The surface this binder covers is a largely hydrophobic patch on a response regulator from Sphingobacteriaceae. One side of the patch is a helix bearing isoleucines and a phenylalanine. The other is a loop with a lysine, a proline and another phenylalanine, and acidic side chains line the rim. The binder is a nanobody. Every structure and binding outcome described here is computed, not measured.

The target, possibly one domain of the full protein: MAKRILILDDDKDILYFCSIISEELGLEVETSNTTEDIVSQVQAKSPDIILLDNWMPGPGGLKSIALLKGDVRFKHIPIIFFSANNDFDKIAQNSQADVYLKKPFDVTELEQVILKQLNL

The starting nanobody: QVQLVESGGGSVQAGGSLRLSCAASGKTSFTGVVGWFRQAPGKEREGVAALLVRFGATYYADSVKGRFTVSLDNAKNTVYLQMNSLKPEDTALYYCAASEEVLYPLLRPESYDYWGQGTQVTVSA

Structure prediction before any mutation:
Amino acid sequence: MAKRILILDDDKDILYFCSIISEELGLEVETSNTTEDIVSQVQAKSPDIILLDNWMPGPGGLKSIALLKGDVRFKHIPIIFFSANNDFDKIAQNSQADVYLKKPFDVTELEQVILKQLNL
Amino acid sequence: QVQLVESGGGSVQAGGSLRLSCAASGKTSFTGVVGWFRQAPGKEREGVAALLVRFGATYYADSVKGRFTVSLDNAKNTVYLQMNSLKPEDTALYYCAASEEVLYPLLRPESYDYWGQGTQVTVSA
């Protein structure tokens, strides 16, 4: 009964990096390079946890969090949100995301957050 | 011509700390990945730490986790390796490496295009 992670980032190297880390944790991995139609993507992919980078084309990370947390079908899905060292930290802290990872972060920190959110 | 220059090496007693620096001379861009490697006499060069510049993620060899920290100062175009709680087995020639293209694995020397000349770290018991 493998848990599934959805990773959203428009940078292919970040998607690959997070995919490797997630596979090492025994997770099934889905990736997306856009937040467009995020509710439909989540419905189709059925993730148990979402990794979301703030720097995305389309509605952006914060709006995507609000859409998912406002949907009773998906508001329970943990969302890990990555933020840069700037004004976005304040915006991220006021959002409904479950965890905020401030860049730069250690890989071990990301792994521990994923496992904790999945109760593994 | 892109060159990386390490500095900050030296001798320290076990339990001590050192901070290594890696400065780019010329037009080297820290846009992809930066890594720190080390080579002890008679051993193969091994990866110590890596930083994915755009993502801000850091990755460490198990032997240095919790003791070493890699960071980047964009304004100075300089990468640092903070080494705490040093042990005699950390004695090695330390190299800075960089690549614009991110190739995996991050702690493999073959993933890196640009290399410094090395700075010696010696940790006495």
């Amino acid at each position: 009964m493998a848990k599934r992670i959805l990773i959203l980032d428009d940078d292919k190297d970040i998607l690959y990096f997070c995919s490797i880390i997630s596979e090492e944790l025994g997770l099934e991995v889905e990736t997306s390079n856009t937040t467009e139609d995020i509710v439909s993507q989540v419905q189709a992919k059925s993730p148990d946890i979402i990794l979301l980078d703030n720097w995305m084309p389309g509605p952006g990370g914060l709006k995507s969090i609000a859409l998912l947390k406002g949907d009773v079908r998906f508001k329970h899905i943990p969302i890990i949100f990555f933020s840069a060292n700037n004004d976005f930290d304040k915006i991220a802290q006021n959002s409904q995301a479950d965890v905020y990872l401030k860049k730069p972060f250690d890989v071990t920190e990301l792994e521990q957050v994923i496992l904790k959110q999945l109760n593994l | 011509q892109v060159q990386l220059v390490e500095s900050g090496g030296g001798s320290v007693q076990a339990g001590g700390s050192l901070r290594l620096s890696c400065a780019a001379s010329g037009k080297t861009s820290f846009t992809g990945v930066v890594g720190w490697f080390r080579q002890a006499p008679g051993k193969e060069r091994e990866g110590v730490a890596a930083l994915l510049v755009r993502f801000g993620a850091t990755y460490y060899a198990d032997s240095v986790k919790g003791r070493f920290t890699v960071s980047l100062d964009n304004a100075k175009n300089t990468v640092y390796l903070q080494m705490n709680s040093l042990k005699p087995e950390d004695t090695a020639l330390y190299y800075c490496a960089a690549s614009e293209e991110v190739l995996y694995p991050l702690l493999r020397p073959e993933s890196y295009d640009y290399w410094g000349q090395g700075t010696q770290v010696t940790v006495s018991a």

Numbering runs sequentially along each chain, without an antibody scheme. The nanobody's CDR2 loop lies between the target's helix, around F17, and its loop, around F105, while CDR3 rests against the helix. Each mutant is compared with the working design, the best sequence so far, which at first is the starting nanobody.

The first mutant is F55S. The binder's F55, in CDR2, sits in a pocket formed by target residues I14, F17, C18, F82, K103 and F105. Serine is predicted to impair binding. The mutant has no reliable pose from which to read contacts, but a small polar side chain would probably leave this greasy pocket mostly empty.

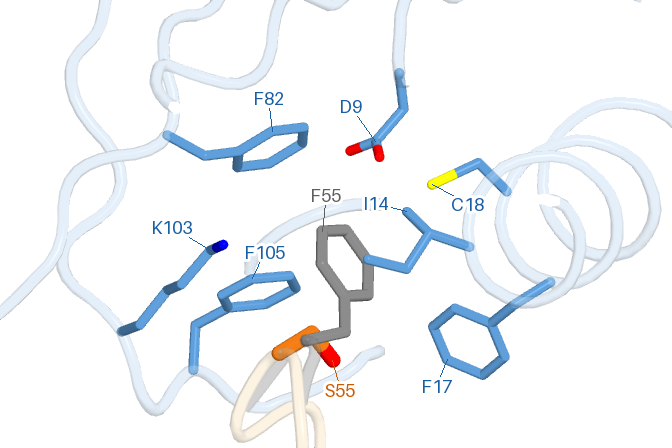
F55S laid onto the earlier design's pose, with the old side chain in gray, the new one in orange and target residues, including I14, F17, F82 and F105, in blue. Throughout, dashed lines are the polar contacts of just the one model drawn; the description keeps to bonds found in a majority of the models.

F55M replaces the same pocket-filling ring with a long, flexible hydrophobic chain. This too is predicted to impair binding, and the nanobody's placement is uncertain. Hydrophobicity alone seems insufficient, perhaps because methionine lacks the broad, rigid face that phenylalanine offers its aromatic neighbours.

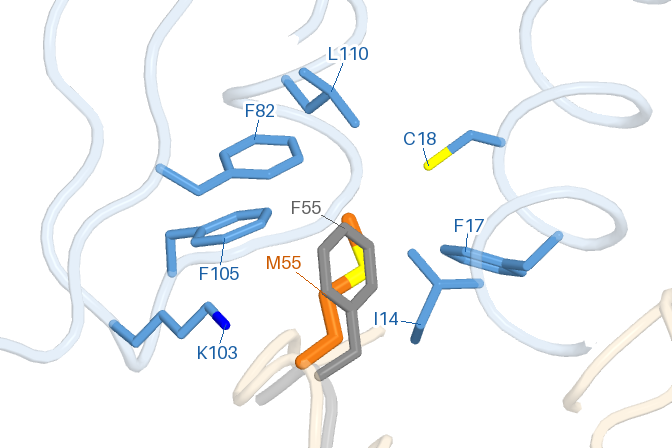
F55M among target residues including I14, F17, C18, F82 and F105.

F55I puts a branched hydrophobic residue where the ring meets the target's helix and loop. The prediction is again impaired binding, with no dependable pose. Isoleucine is shorter and carries its bulk near the backbone, so it may not reach as deep. The working design keeps F55.

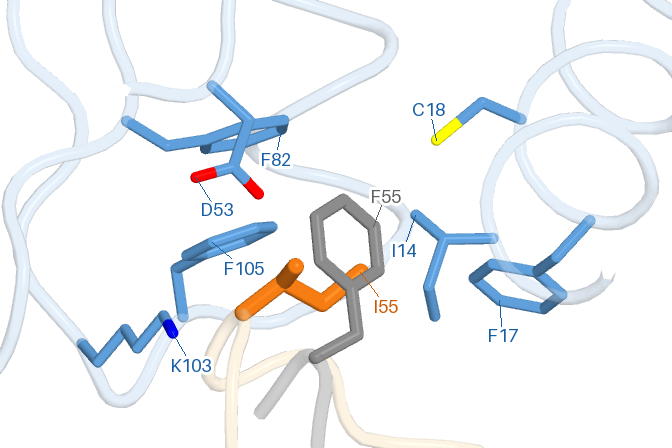
F55I with nearby target residues, including I14, F17, F82 and K103.

Elsewhere in CDR2, L52E places a negative charge where the binder's leucine rests against target F17. Glutamate is expected to impair binding. No trustworthy structure emerges, though a carboxylate is plausibly a poor partner for a phenyl ring, especially with the target's D11 and D13 in the vicinity.

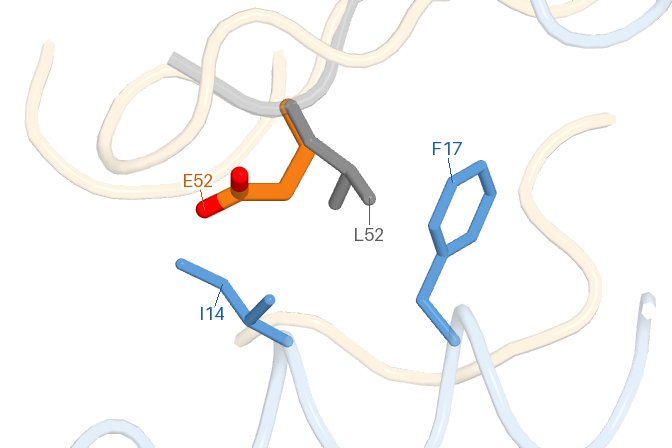
L52E laid onto the earlier design's pose, beside target I14 and F17.

T58L changes a CDR2 threonine that hydrogen bonds to target D106 and to the backbone of F105, while its own backbone pairs with those of F105 and V107. The change is predicted to improve binding greatly. Leucine gives up the side-chain hydrogen bonds, keeps the backbone pairing and lies against target P104 and F105. Covering those nonpolar rings is probably worth more than polar bonds for which water can compete. T58L enters the working design.

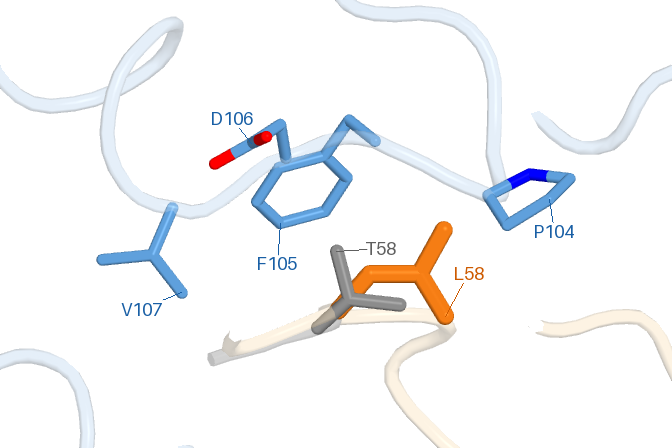
T58L alongside target P104, F105, D106 and V107.

Next door, A57G removes the binder's methyl group that touches target F17 and F105. Predicted binding is severely impaired, and the complex cannot be modelled with confidence. Losing the methyl may open a gap between the two rings, and glycine may also loosen the stretch of CDR2 that pairs with the target's backbone.

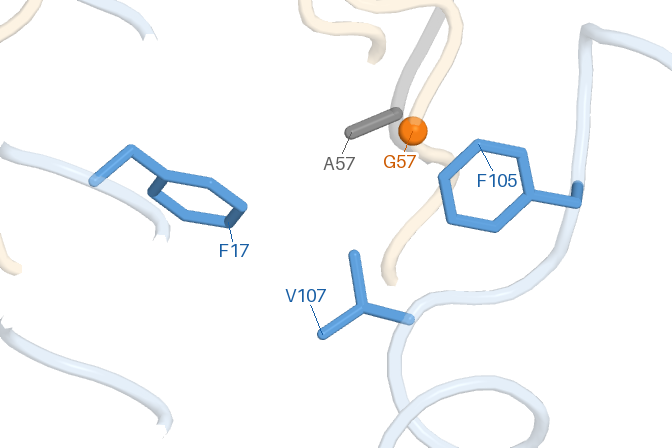
A57G with target F17, F105 and V107.

In CDR3, V102I adds one carbon to a valine that leans on target D13. Binding is predicted to stay about the same. Isoleucine touches the same aspartate and nothing new, which suggests that the extra carbon has little to do. Valine stays.

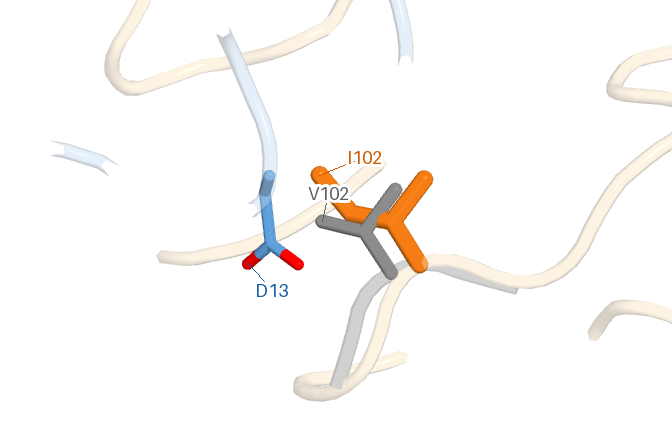
V102I next to target D13.

L58S trades the binder's new leucine, which covers target P104 and F105, for a small hydroxyl-bearing residue. This is predicted to impair binding sharply. Serine retains the backbone pairing and, like the original threonine, hydrogen bonds to the backbone of F105, but the packing is gone. That supports the idea that nonpolar contact is what makes leucine valuable here.

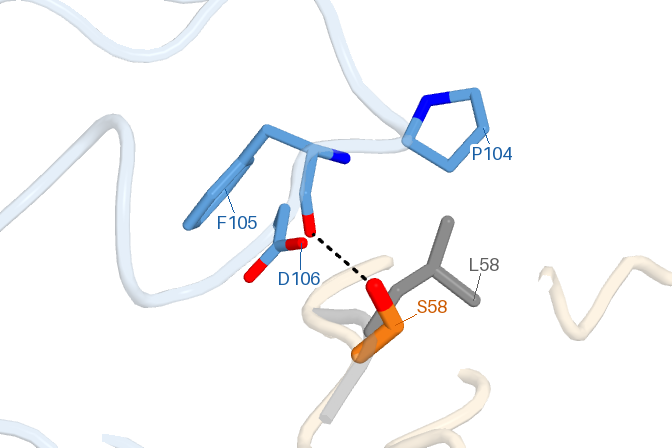
L58S beside target P104, F105 and D106.

V102E makes the CDR3 residue that touches target D13 acidic. The computed effect is to impair binding. Glutamate finds no consistent partner on the target, probably because like charges repel and it turns away from the aspartate, giving up the contact that valine and isoleucine both make.

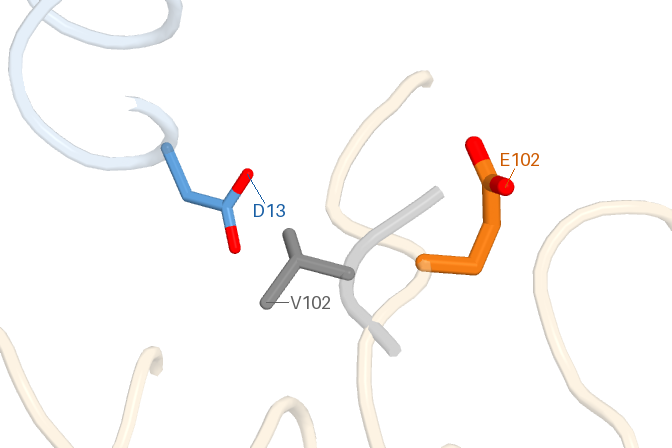
V102E and target D13.

R54F puts an aromatic ring in place of a CDR2 arginine that, in the working design, forms salt bridges with target D11 and D13. The swap is predicted to impair binding by a wide margin. Both bridges disappear, and the phenylalanine only grazes target K103. This acidic part of the rim appears to call for a positive charge and to offer a ring little in return.

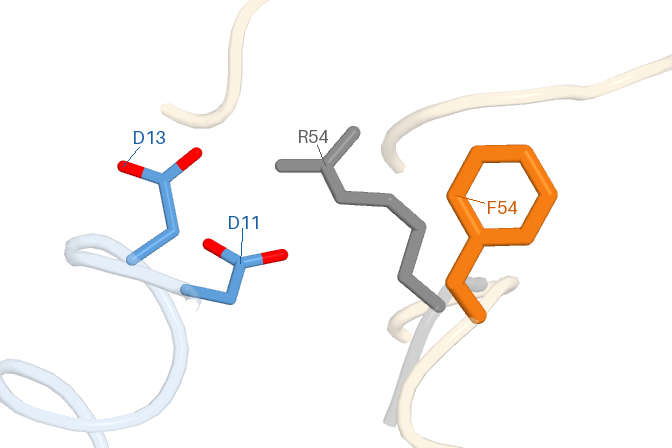
R54F with target D11 and D13.

A57Y brings a large aromatic side chain to the spot where the binder's alanine meets target F17 and F105. Tyrosine is expected to impair binding heavily. With no reliable pose, crowding is only a likely explanation. Taken with the glycine result, it suggests a space that suits a methyl group but cannot take a ring.

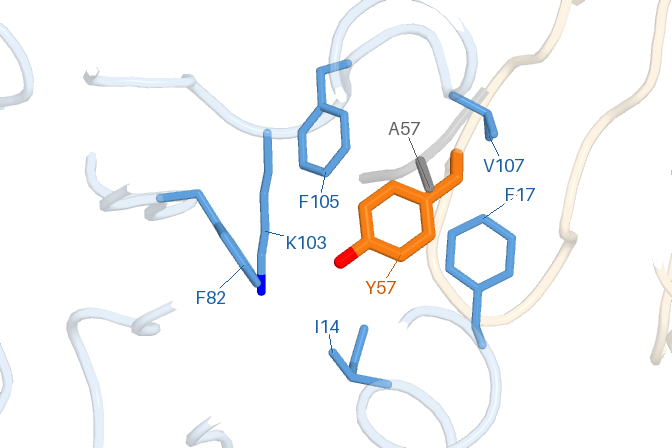
A57Y among target residues including F17, F105 and V107.

At the end of CDR2, Y59Q exchanges a tyrosine lying against target V107 for a slimmer polar residue. This is predicted to improve binding, although the glutamine makes no lasting contact with the target. Elsewhere, the binder's Y104 gains contact with target I21 and loses its hydrogen bond to the backbone of D13, and the binder's Y60 leaves target D106. The nanobody may settle a little differently, but the contacts do not clearly explain the gain. Y59Q is carried forward with T58L.

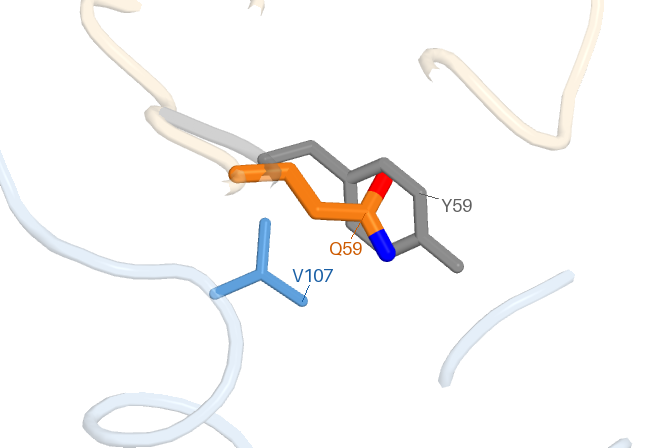
Y59Q near target V107.

L52I moves the branch point of the binder's leucine that touches target F17. The isomer is predicted to impair binding. It still reaches F17, but the binder's A57 no longer does, while the binder's Y104 picks up packing and a hydrogen bond with target E24. Branching beside the backbone may nudge CDR2 out of its close fit, at a cost that the new contacts do not repay.

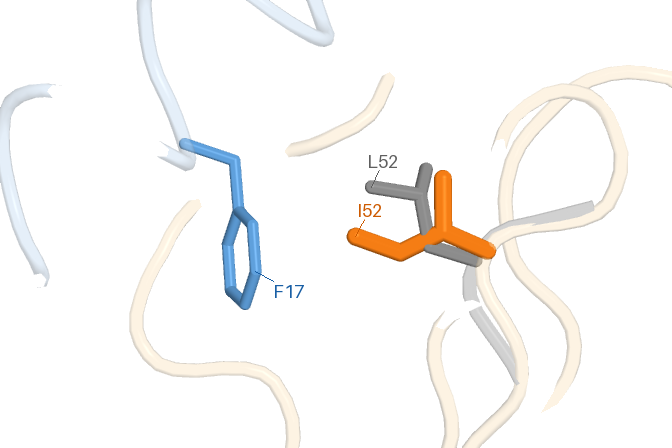
L52I against target F17.

F55P substitutes proline for the binder's ring in the pocket lined by target I14, F17, C18, F82, K103 and F105. In the prediction, binding is greatly impaired. Proline touches only D13, I14 and F17 on the target's helix, and the binder's R54 loses its salt bridge to D11. The change probably both vacates the pocket and distorts the CDR2 turn.

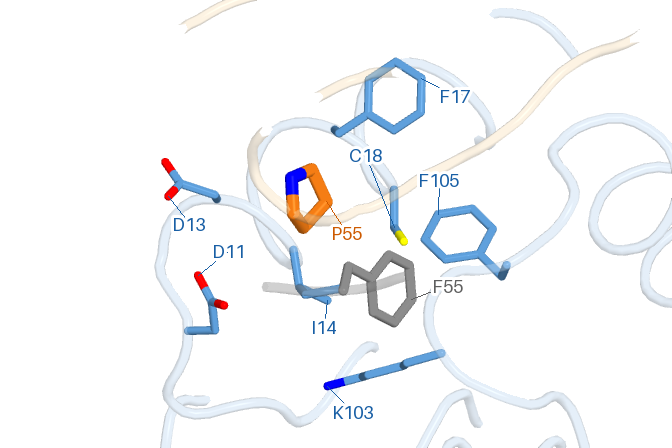
F55P with target residues including D11, D13, I14, F17 and F105.

L52F offers target F17 an aromatic neighbour in place of the binder's leucine. Phenylalanine is predicted to improve binding. It keeps the contact with F17 and extends to target D13 and I14, while the binder's Y104 gains contact with target V107. A larger, flat, uncharged side chain seems to cover this helix face more fully than leucine or isoleucine can, without glutamate's charge penalty. L52F joins the working design.

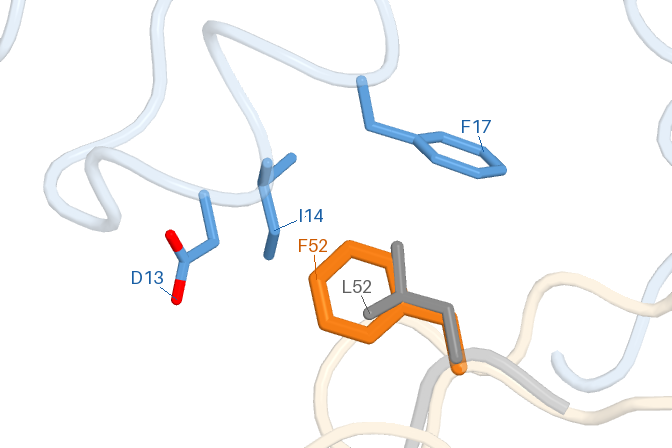
L52F beside target D13, I14 and F17.

The best design overall is L52F+T58L+Y59Q, which is predicted to bind far better than the starting nanobody.

Its sequence: QVQLVESGGGSVQAGGSLRLSCAASGKTSFTGVVGWFRQAPGKEREGVAALFVRFGALQYADSVKGRFTVSLDNAKNTVYLQMNSLKPEDTALYYCAASEEVLYPLLRPESYDYWGQGTQVTVSA

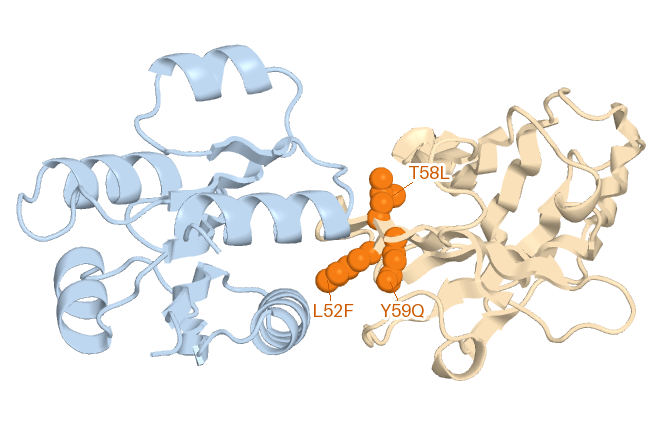
The whole final complex, with the target in pale blue, the binder in pale orange and the side chains of L52F+T58L+Y59Q as orange spheres.

For this target, the predictions favor a closely fitted hydrophobic CDR2 spanning the target's F17 and F105. That means phenylalanine at binder position 55 to fill the pocket, another at 52 to cover the helix, alanine at 57 between the rings, and leucine at 58 over target P104 and F105. Backbone hydrogen bonds from the binder's G56 and L58 align this segment with the target's loop. From CDR3, Y104 and L106 add further cover around target F17, though neither is tested by a change.

At the acidic rim, the predictions favor a positive charge at binder position 54, where arginine pairs with target D11 and D13. The binder's framework K65 also forms a salt bridge with target D106 in the final model. Binder position 102 accepts valine or isoleucine, and 59 does better with glutamine than tyrosine, for unclear reasons. The changes to avoid, by these predictions, are acids at 52 or 102, isoleucine at 52, a ring in place of the arginine at 54, loss of the aromatic ring at 55, glycine or a bulky residue at 57, and small polar side chains at 58.